# Notebook: nanobody designs around Pro54 of a TIM barrel domain

Pro54 is the most distinctive residue of this site: a rigid, greasy proline on a target loop, with the acid Asp53 on one side and the base Arg55 on the other. A binder here can seek charge, seek a nonpolar surface, or try for both. The target is a xylose isomerase-like TIM barrel domain-containing protein from a Planctomycetaceae bacterium.

Target sequence: MRIMVVMPTAATLPLIERKVAEYDIAVAVHNHGPGDKHFPTPGSAYDKIKNLDPRVGLCVDVGHTVRYGDDPYAAIEACADRVYDFHLKDVTSATAKGTTTILGRGVIDMPRLFRTLRKINYPGVLAFEYESEANDPLASVAESAGYARGILAGLDA

Around Pro54, the site takes in Met1, the loop residues Asp81 to Tyr84, Tyr46 and Lys50 on a helix, and a stretch from Ile120 to Pro123. The binder is a nanobody, which meets the target through three loops, CDR1, CDR2 and CDR3. Its residues are numbered sequentially along the chain, not by an antibody scheme.

Starting binder sequence: QVQLVESGGGLVQAGDSLRLACAASGITSRILAMGWFRQAPGKEREYIARIQWVIGGTYYADSVKGRYTISRDNAKNTAYLQMNSLKPEDTANYYCAAALTSGKYEEPEDYDYWGQGTQVTVSS

In the starting model, binder Arg30 and Leu32 (CDR1) met the Pro54 region. Val54, Ile55, Thr58 and Tyr59 (CDR2) covered Pro54, Tyr84 and the 120s stretch, while Ser102 and Tyr105 (CDR3) reached Lys50 and Asp81. Structures and outcomes alike are computed, not measured: each change in binding is what a structure prediction model's interface score implied for that variant.

## R30F, G57Y and S102Y

The first design put aromatic rings at three binder positions: R30F in CDR1, G57Y in CDR2 and S102Y in CDR3. It was far inferior by the score, and the parent sequence stayed as it was.

In the parent, Arg30 formed salt bridges with target Glu17 and Asp53, Gly57 only grazed Pro123, and Ser102 hydrogen-bonded to the backbone of Lys50 and to Asp81. The model could not place the variant reliably, so its new contacts cannot be read. One plausible factor is bulk, since two of the swaps put a large ring where a very small residue had been, but the three swaps cannot be separated.

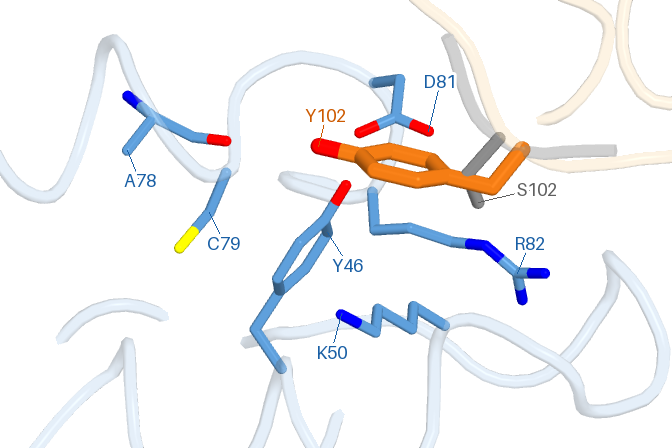
Close-up of S102Y laid onto the earlier design's pose, with target residues Tyr46, Lys50, Asp81 and Arg82 among those drawn; the old side chain is gray, the new one orange and the target blue. Each close-up shows one of several predicted models, with close polar atoms joined by dashes; the text goes by what most predictions agree on, which may be fewer bonds.

## R30Y and L32N

Two CDR1 swaps came next, R30Y and L32N. Together they were predicted to strengthen binding, a plain gain, and both entered the parent sequence.

Arg30 had paired with the acids Glu17 and Asp53. Tyr30 gave up those salt bridges and lay against Met1, Pro54 and Arg55 instead. Leu32 had touched Pro54 and Arg82; Asn32 kept only Pro54. Binder Val54, itself unchanged, gained contact with Arg55. A likely reason is that an aromatic ring suits the nonpolar surface of Met1 and Pro54, though this pair alone does not show which swap mattered.

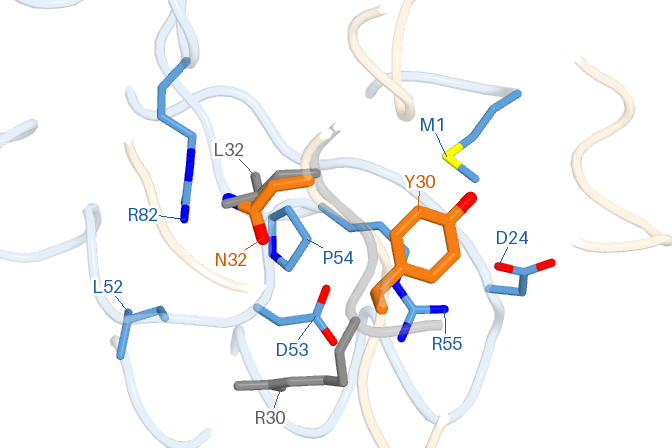
Close-up of R30Y and L32N, with target residues Met1, Asp53, Pro54, Arg55 and Arg82 among those drawn.

## Y30L, I31L and T58V

This design combined Y30L and I31L in CDR1 with T58V in CDR2. Predicted affinity decreased plainly, and the parent sequence was kept.

Leu30 still reached Pro54 and Arg55 but no longer Met1. Residue 31 made slight contact with Pro54 before and after. Val58 kept the hydrogen bond to Asn121, as expected for a bond made by the binder's backbone. Elsewhere, Gln52 lost its hydrogen bonds to Tyr84 and to the backbone of Asp81, while Tyr59 gained one to the backbone of Asn121 and Gly103 gained one from its own backbone to Asp81. Leucine is nonpolar but lacks tyrosine's ring, which may account for part of the loss; the grouping leaves that open.

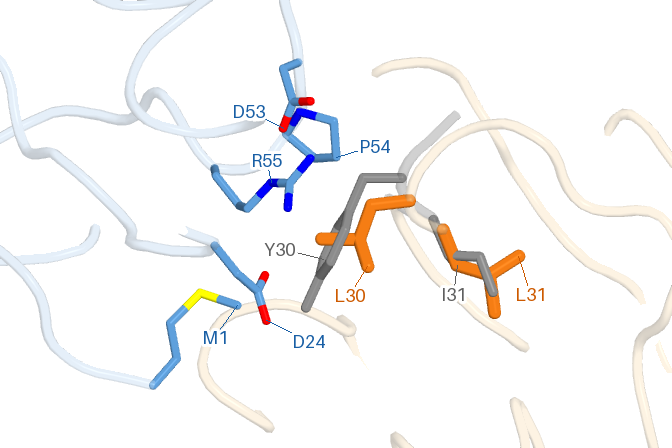
Close-up of Y30L and I31L, with target residues Met1, Asp53, Pro54 and Arg55 among those drawn.

## Y30R

Here a single swap, Y30R, returned arginine to position 30 while Asn32 stayed. It was expected to hurt binding, again by a plain margin, and was not adopted.

Arg30 recovered its salt bridges with Glu17 and Asp53, and Gly103 gained a backbone hydrogen bond to Asp81. What disappeared was tyrosine's contact with Met1, Pro54 and Arg55. With nothing else changed, the comparison is clean: the model preferred the aromatic residue to the charged one, even though the charged one found its acidic partners. The inference is that contact with the nonpolar surface was worth more here than the salt bridges.

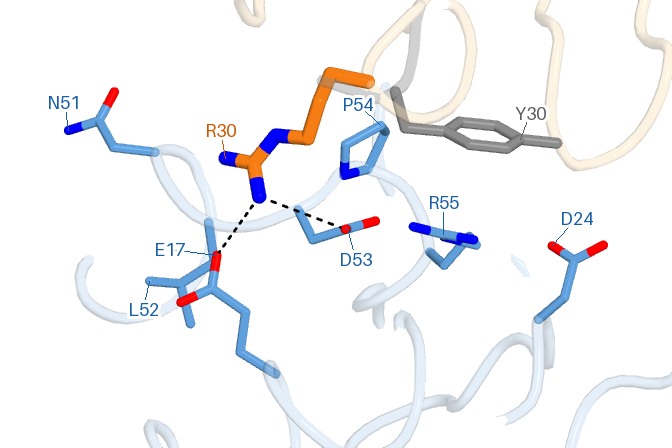
Close-up of Y30R, with target residues Glu17, Asp53, Pro54 and Arg55 among those drawn.

## Y30N, I31L and G103S

This design tried Y30N and I31L in CDR1 and G103S in CDR3. It was inferior by the score, plainly rather than drastically, so the parent sequence stood.

Asn30 only brushed Asp53 and Pro54, a weak replacement for the tyrosine's broader contact. Leu31 touched Pro54 as lightly as isoleucine had, and Ser103 met Asp81 no more firmly than glycine. Binder Tyr105 did gain contact with Asp81. The small, polar asparagine probably offered too little surface at position 30, although three swaps were made at once.

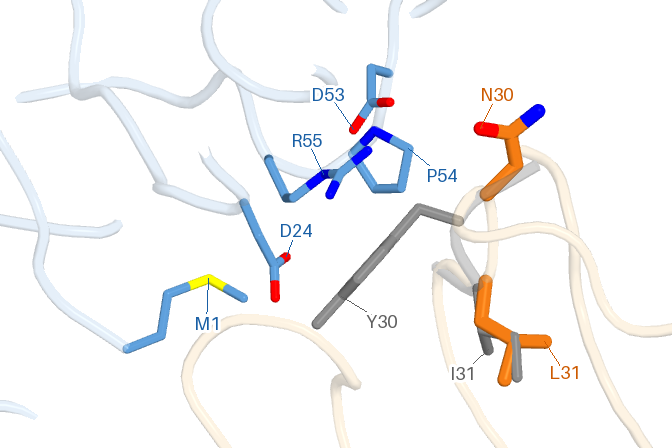
Close-up of Y30N and I31L, with target residues Met1, Asp53, Pro54 and Arg55 among those drawn.

## Y30R, N32F and V54F

Y30R returned in this design, joined by N32F in CDR1 and V54F in CDR2. The combination was predicted to be severely damaging and was dropped.

The whole binding pose shifted. Arg30 kept a salt bridge with Glu17 only. Phe32 reached Pro54 and Arg82, and Phe54 reached Met1, Pro54 and Arg55, but position 54 lost Tyr84. Gln52's hydrogen bond to Tyr84, Ile55's contact with Pro123 and Thr58's backbone hydrogen bond to Asn121 all went too. Y30R alone had cost less, so the extra harm arrived with the two phenylalanines, perhaps because their bulk did not fit the original pose. Which of them was responsible is unknown.

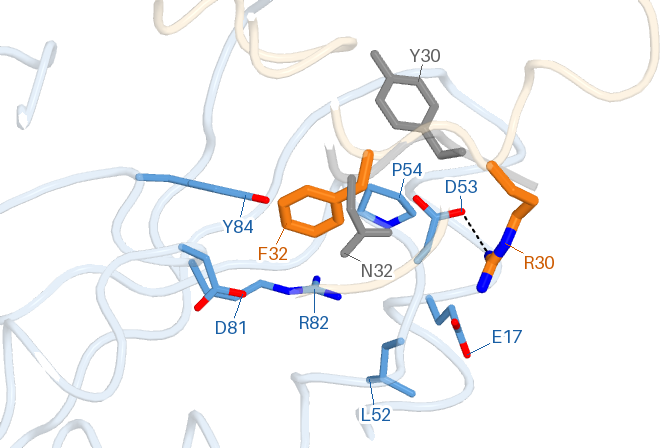
Close-up of Y30R and N32F, with target residues Glu17, Pro54, Asp81, Arg82 and Tyr84 among those drawn.

## Y30K, Y59L and S102D

One swap was made in each binding loop: Y30K, Y59L and S102D. Predicted affinity decreased sharply, and the parent sequence remained.

No trustworthy placement emerged, so only the old contacts can be described. Tyr30 had covered Met1, Pro54 and Arg55. Tyr59 had lain against Ile120 and Asn121 and hydrogen-bonded to the backbone of Ile120. Ser102 had hydrogen-bonded to the backbone of Lys50, to Asp81 and to Arg82. Leucine at 59 cannot make a side-chain hydrogen bond, which may have contributed, but the contacts cannot divide the blame.

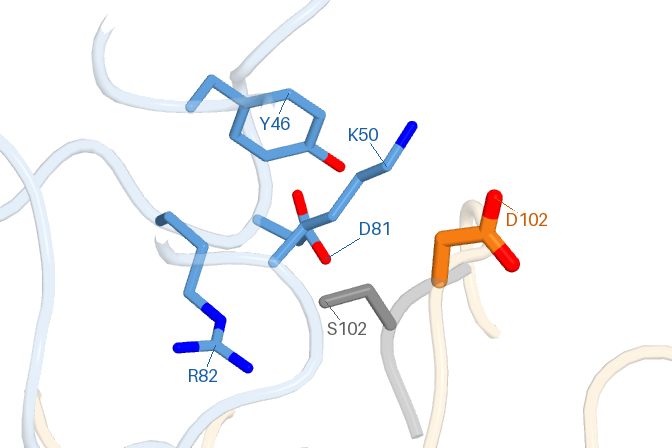
Close-up of S102D, with target residues Tyr46, Lys50, Asp81 and Arg82.

## T58A

The single CDR2 swap T58A was predicted to be tolerated, with a score about level with the parent sequence, which was left unchanged.

Position 58 hydrogen-bonded to Asn121 before and after. Because that bond comes from the binder's backbone, trimming the side chain to alanine left it intact. This suggests that the threonine side chain itself contributed little.

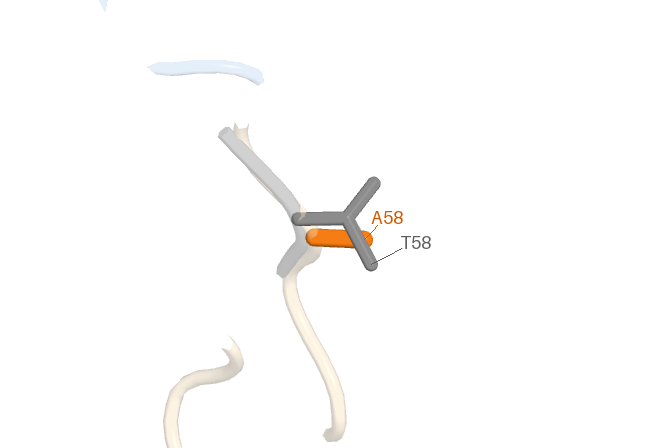
Close-up of T58A, where no target residue is close enough to be drawn.

## I31P, N32G and Q52L

I31P and N32G in CDR1 were combined with Q52L in CDR2. The score barely moved: the trio was predicted to be neutral and was not adopted.

Pro31 grazed Pro54 much as isoleucine had, while Gly32 made less of Pro54 than asparagine did. Leu52 lost the hydrogen bonds to Tyr84 and to the backbone of Asp81, and lay against Asp81 instead. Gly103 gained a backbone hydrogen bond to Asp81. The Gln52 hydrogen bonds were evidently not essential in this combination, though offsetting effects cannot be excluded.

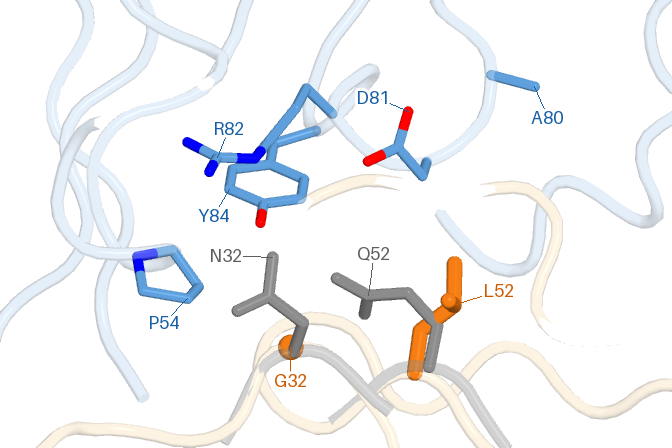
Close-up of Q52L and N32G, with target residues Pro54, Asp81, Arg82 and Tyr84 among those drawn.

## I55L

A single CDR2 swap, I55L, exchanged one nonpolar side chain for another of equal size and different branching. It was predicted to be advantageous, a plain gain, and Leu55 joined the parent sequence.

Ile55 had touched Tyr84 and Pro123. Leu55 kept both and added Ile3, on a target strand. Gly103 also gained a backbone hydrogen bond to Asp81, while Gln52 lost its bonds to Tyr84 and to the backbone of Asp81. The likeliest reading is that leucine's shape suited this nonpolar patch better, and that the Gln52 bonds were worth less than the improvement.

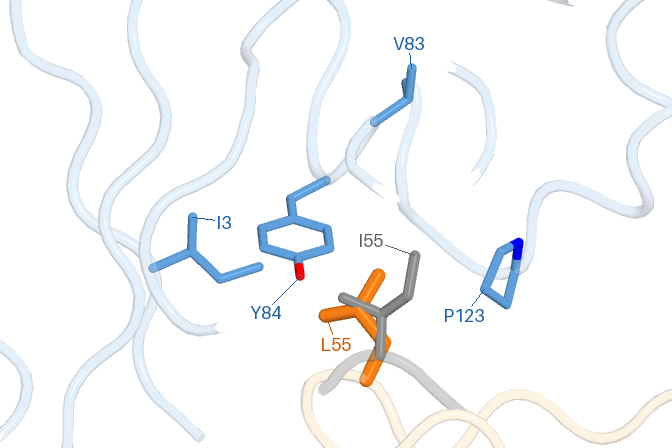
Close-up of I55L, with target residues Ile3, Val83, Tyr84 and Pro123.

## Y30S, Y59N and Y105Q

Three tyrosines were replaced at once by smaller or non-aromatic polar residues: Y30S in CDR1, Y59N in CDR2 and Y105Q in CDR3. The design was far inferior by the score, and the parent sequence was retained.

Tyr30 had covered Pro54 and Arg55, and Tyr59 had contacted Asn121 and hydrogen-bonded to its backbone. Tyr105 had only a light touch on Asp81. Again the model gave no dependable pose. Losing three aromatic side chains together probably removed too much contact surface, but no single tyrosine can be singled out.

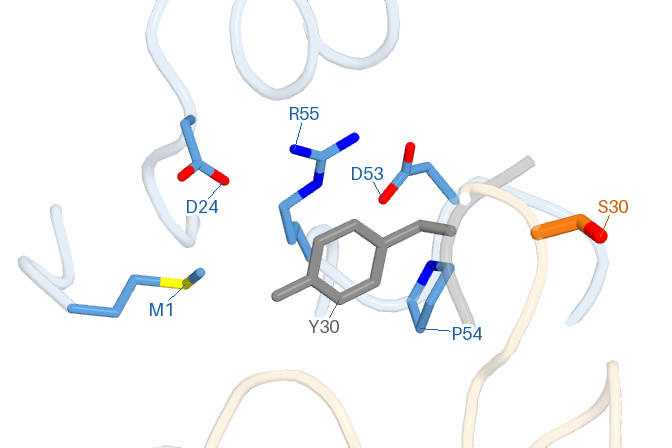
Close-up of Y30S laid onto the earlier design's pose, with target residues Met1, Asp53, Pro54 and Arg55 among those drawn.

## G57N, A99R and K104T

G57N in CDR2 was tried alongside A99R and K104T in CDR3. The trio was expected to help, by a plain margin, and all three swaps entered the parent sequence.

Gly57 had barely reached Pro123. Asn57 lay against it and hydrogen-bonded to the backbone of Asn121. Positions 99 and 104 had no lasting contact with the target before or after. Even so, other CDR3 contacts appeared: Thr101 met Asn51, and Ser102 met Tyr46 and formed a backbone-to-backbone hydrogen bond with Lys50. Asn57's polar side chain offers a direct explanation, but an indirect effect of the CDR3 swaps remains possible.

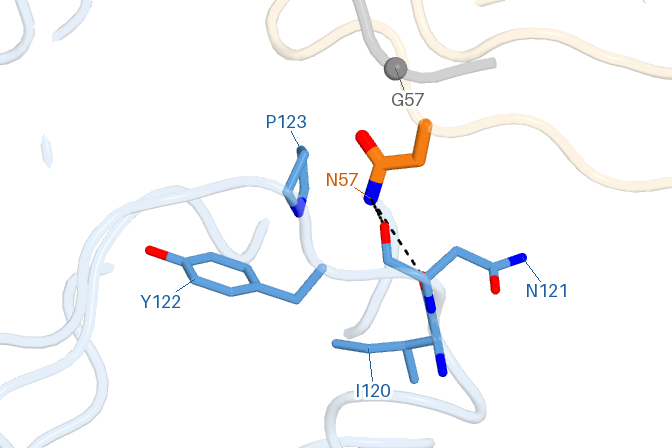
Close-up of G57N, with target residues Ile120, Asn121, Tyr122 and Pro123.

## N57Y

The single swap N57Y enlarged the new CDR2 side chain. It was predicted to weaken binding, plainly, and Asn57 stayed.

Tyr57 touched more of the target, lying against Ile120, Asn121, Tyr122 and Pro123 and hydrogen-bonding to the backbone of Val83. Gln52 regained its hydrogen bond to Tyr84. But asparagine's bond to the backbone of Asn121 was gone, as were Thr101's contact with Asn51 and Ser102's with Tyr46. The larger residue may have gained local contact at the expense of CDR3, a reminder that more contacts need not mean a better score.

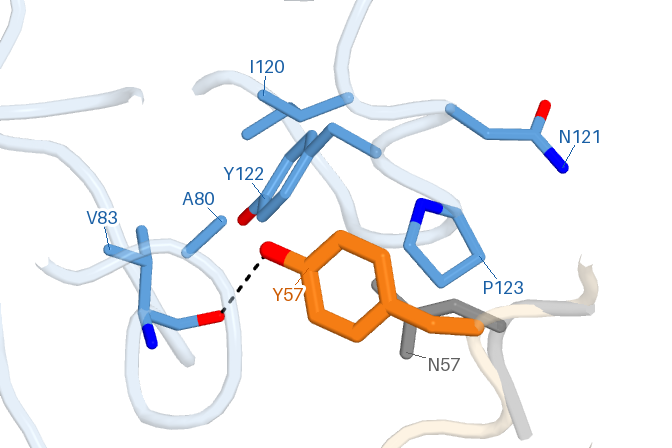
Close-up of N57Y, with target residues Val83, Ile120, Asn121, Tyr122 and Pro123 among those drawn.

## S102R

S102R, a lone CDR3 swap, replaced a small polar residue with a long, positive one. It was predicted to be highly damaging, and Ser102 was kept.

Ser102 had hydrogen-bonded to the backbone of Lys50, to Asp81 and to Arg82. Arg102 lost these, taking a hydrogen bond to Tyr46 and contact with Tyr46 and Lys50. Thr101 lost Asn51, and Gly103 lost its backbone bond to Asp81. Placing a positive charge close to positive Lys50 is a likely cause of the harm.

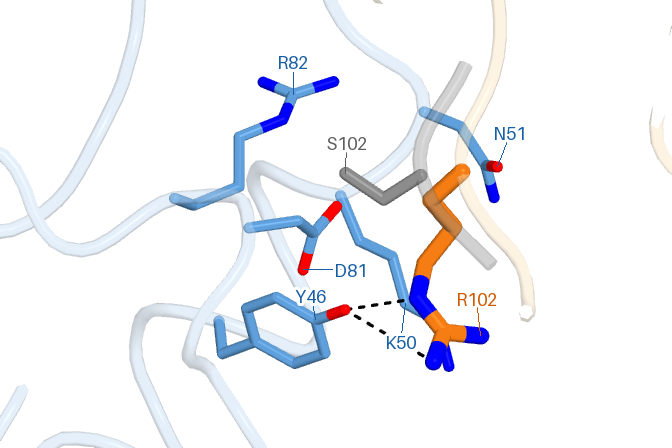
Close-up of S102R, with target residues Tyr46, Lys50, Asn51, Asp81 and Arg82.

## N32Y, S102G and Y105T

This design joined N32Y in CDR1 to S102G and Y105T in CDR3. Its predicted affinity fell by a large margin, so the parent sequence was unchanged.

Tyr32 gained ground, meeting Pro54 and Asp81 and hydrogen-bonding to the backbone of Asp81. CDR3 lost it: Gly102 merely skimmed Asp81, and Thr105 had no lasting contact where Tyr105 had held Asp81. Contacts from Asn57, Tyr59 and Thr101 were lost too, though Leu55 regained Ile3. Glycine has no side chain with which to replace serine's hydrogen bonds, a probable part of the loss, but the swaps were not separated.

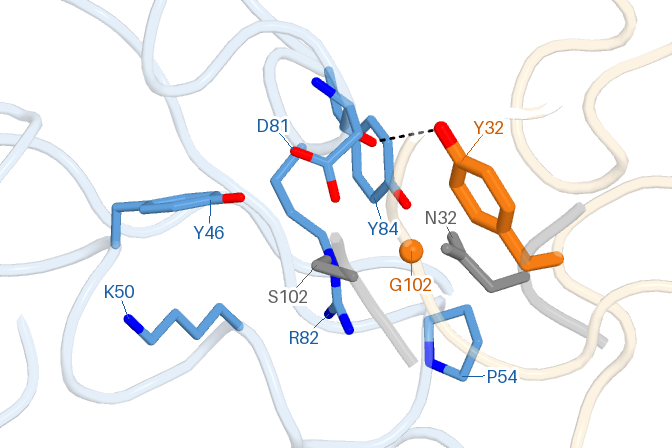
Close-up of S102G and N32Y, with target residues Tyr46, Lys50, Pro54, Asp81 and Arg82 among those drawn.

## The best design

The best design was the parent sequence holding R30Y, L32N, I55L, G57N, A99R and K104T. By the score it was far superior to the starting binder, and its predicted interface was confident. Whether it binds in reality is unknown.

Final binder sequence: QVQLVESGGGLVQAGDSLRLACAASGITSYINAMGWFRQAPGKEREYIARIQWVLGNTYYADSVKGRYTISRDNAKNTAYLQMNSLKPEDTANYYCAARLTSGTYEEPEDYDYWGQGTQVTVSS

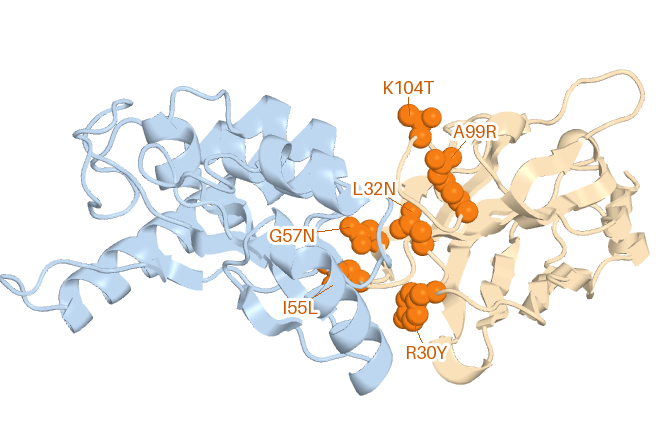
The whole final complex, with the target pale blue, the binder pale orange and the side chains that differ from the start shown as orange spheres.

## What this target wants from a binder

At binder position 30, the predictions favor tyrosine, set against Met1, Pro54 and Arg55. Arginine was worse in a clean comparison despite its salt bridges. Leucine, asparagine, lysine, serine and phenylalanine all appeared in losing designs, but always with other swaps.

At position 55, facing Tyr84 and Pro123, they favor leucine over isoleucine. At position 57, near Asn121 and Pro123, they favor asparagine over tyrosine; its advantage over glycine is less certain, because A99R and K104T came with it.

Position 102 looks best as serine, small and able to hydrogen-bond around Lys50, Asp81 and Arg82. Arginine there is the clearest thing to avoid. Tyrosine, aspartate and glycine also fell in losing groups, without proof that they were to blame. Tyr59 and Tyr105 are prudent to keep, since every design that changed either did much worse, though never in isolation.

Some positions look freer. Position 58 bonds through its backbone and accepted alanine, and the hydrogen bonds of Gln52 seem dispensable. At position 32, asparagine served well and glycine was tolerated in a group, while phenylalanine and tyrosine appeared only in poor combinations. Overall, the predictions favor an aromatic residue over Pro54, a fitted nonpolar side chain by Tyr84, and small polar groups near Lys50 and Asn121, without added bulk or positive charge beside Lys50.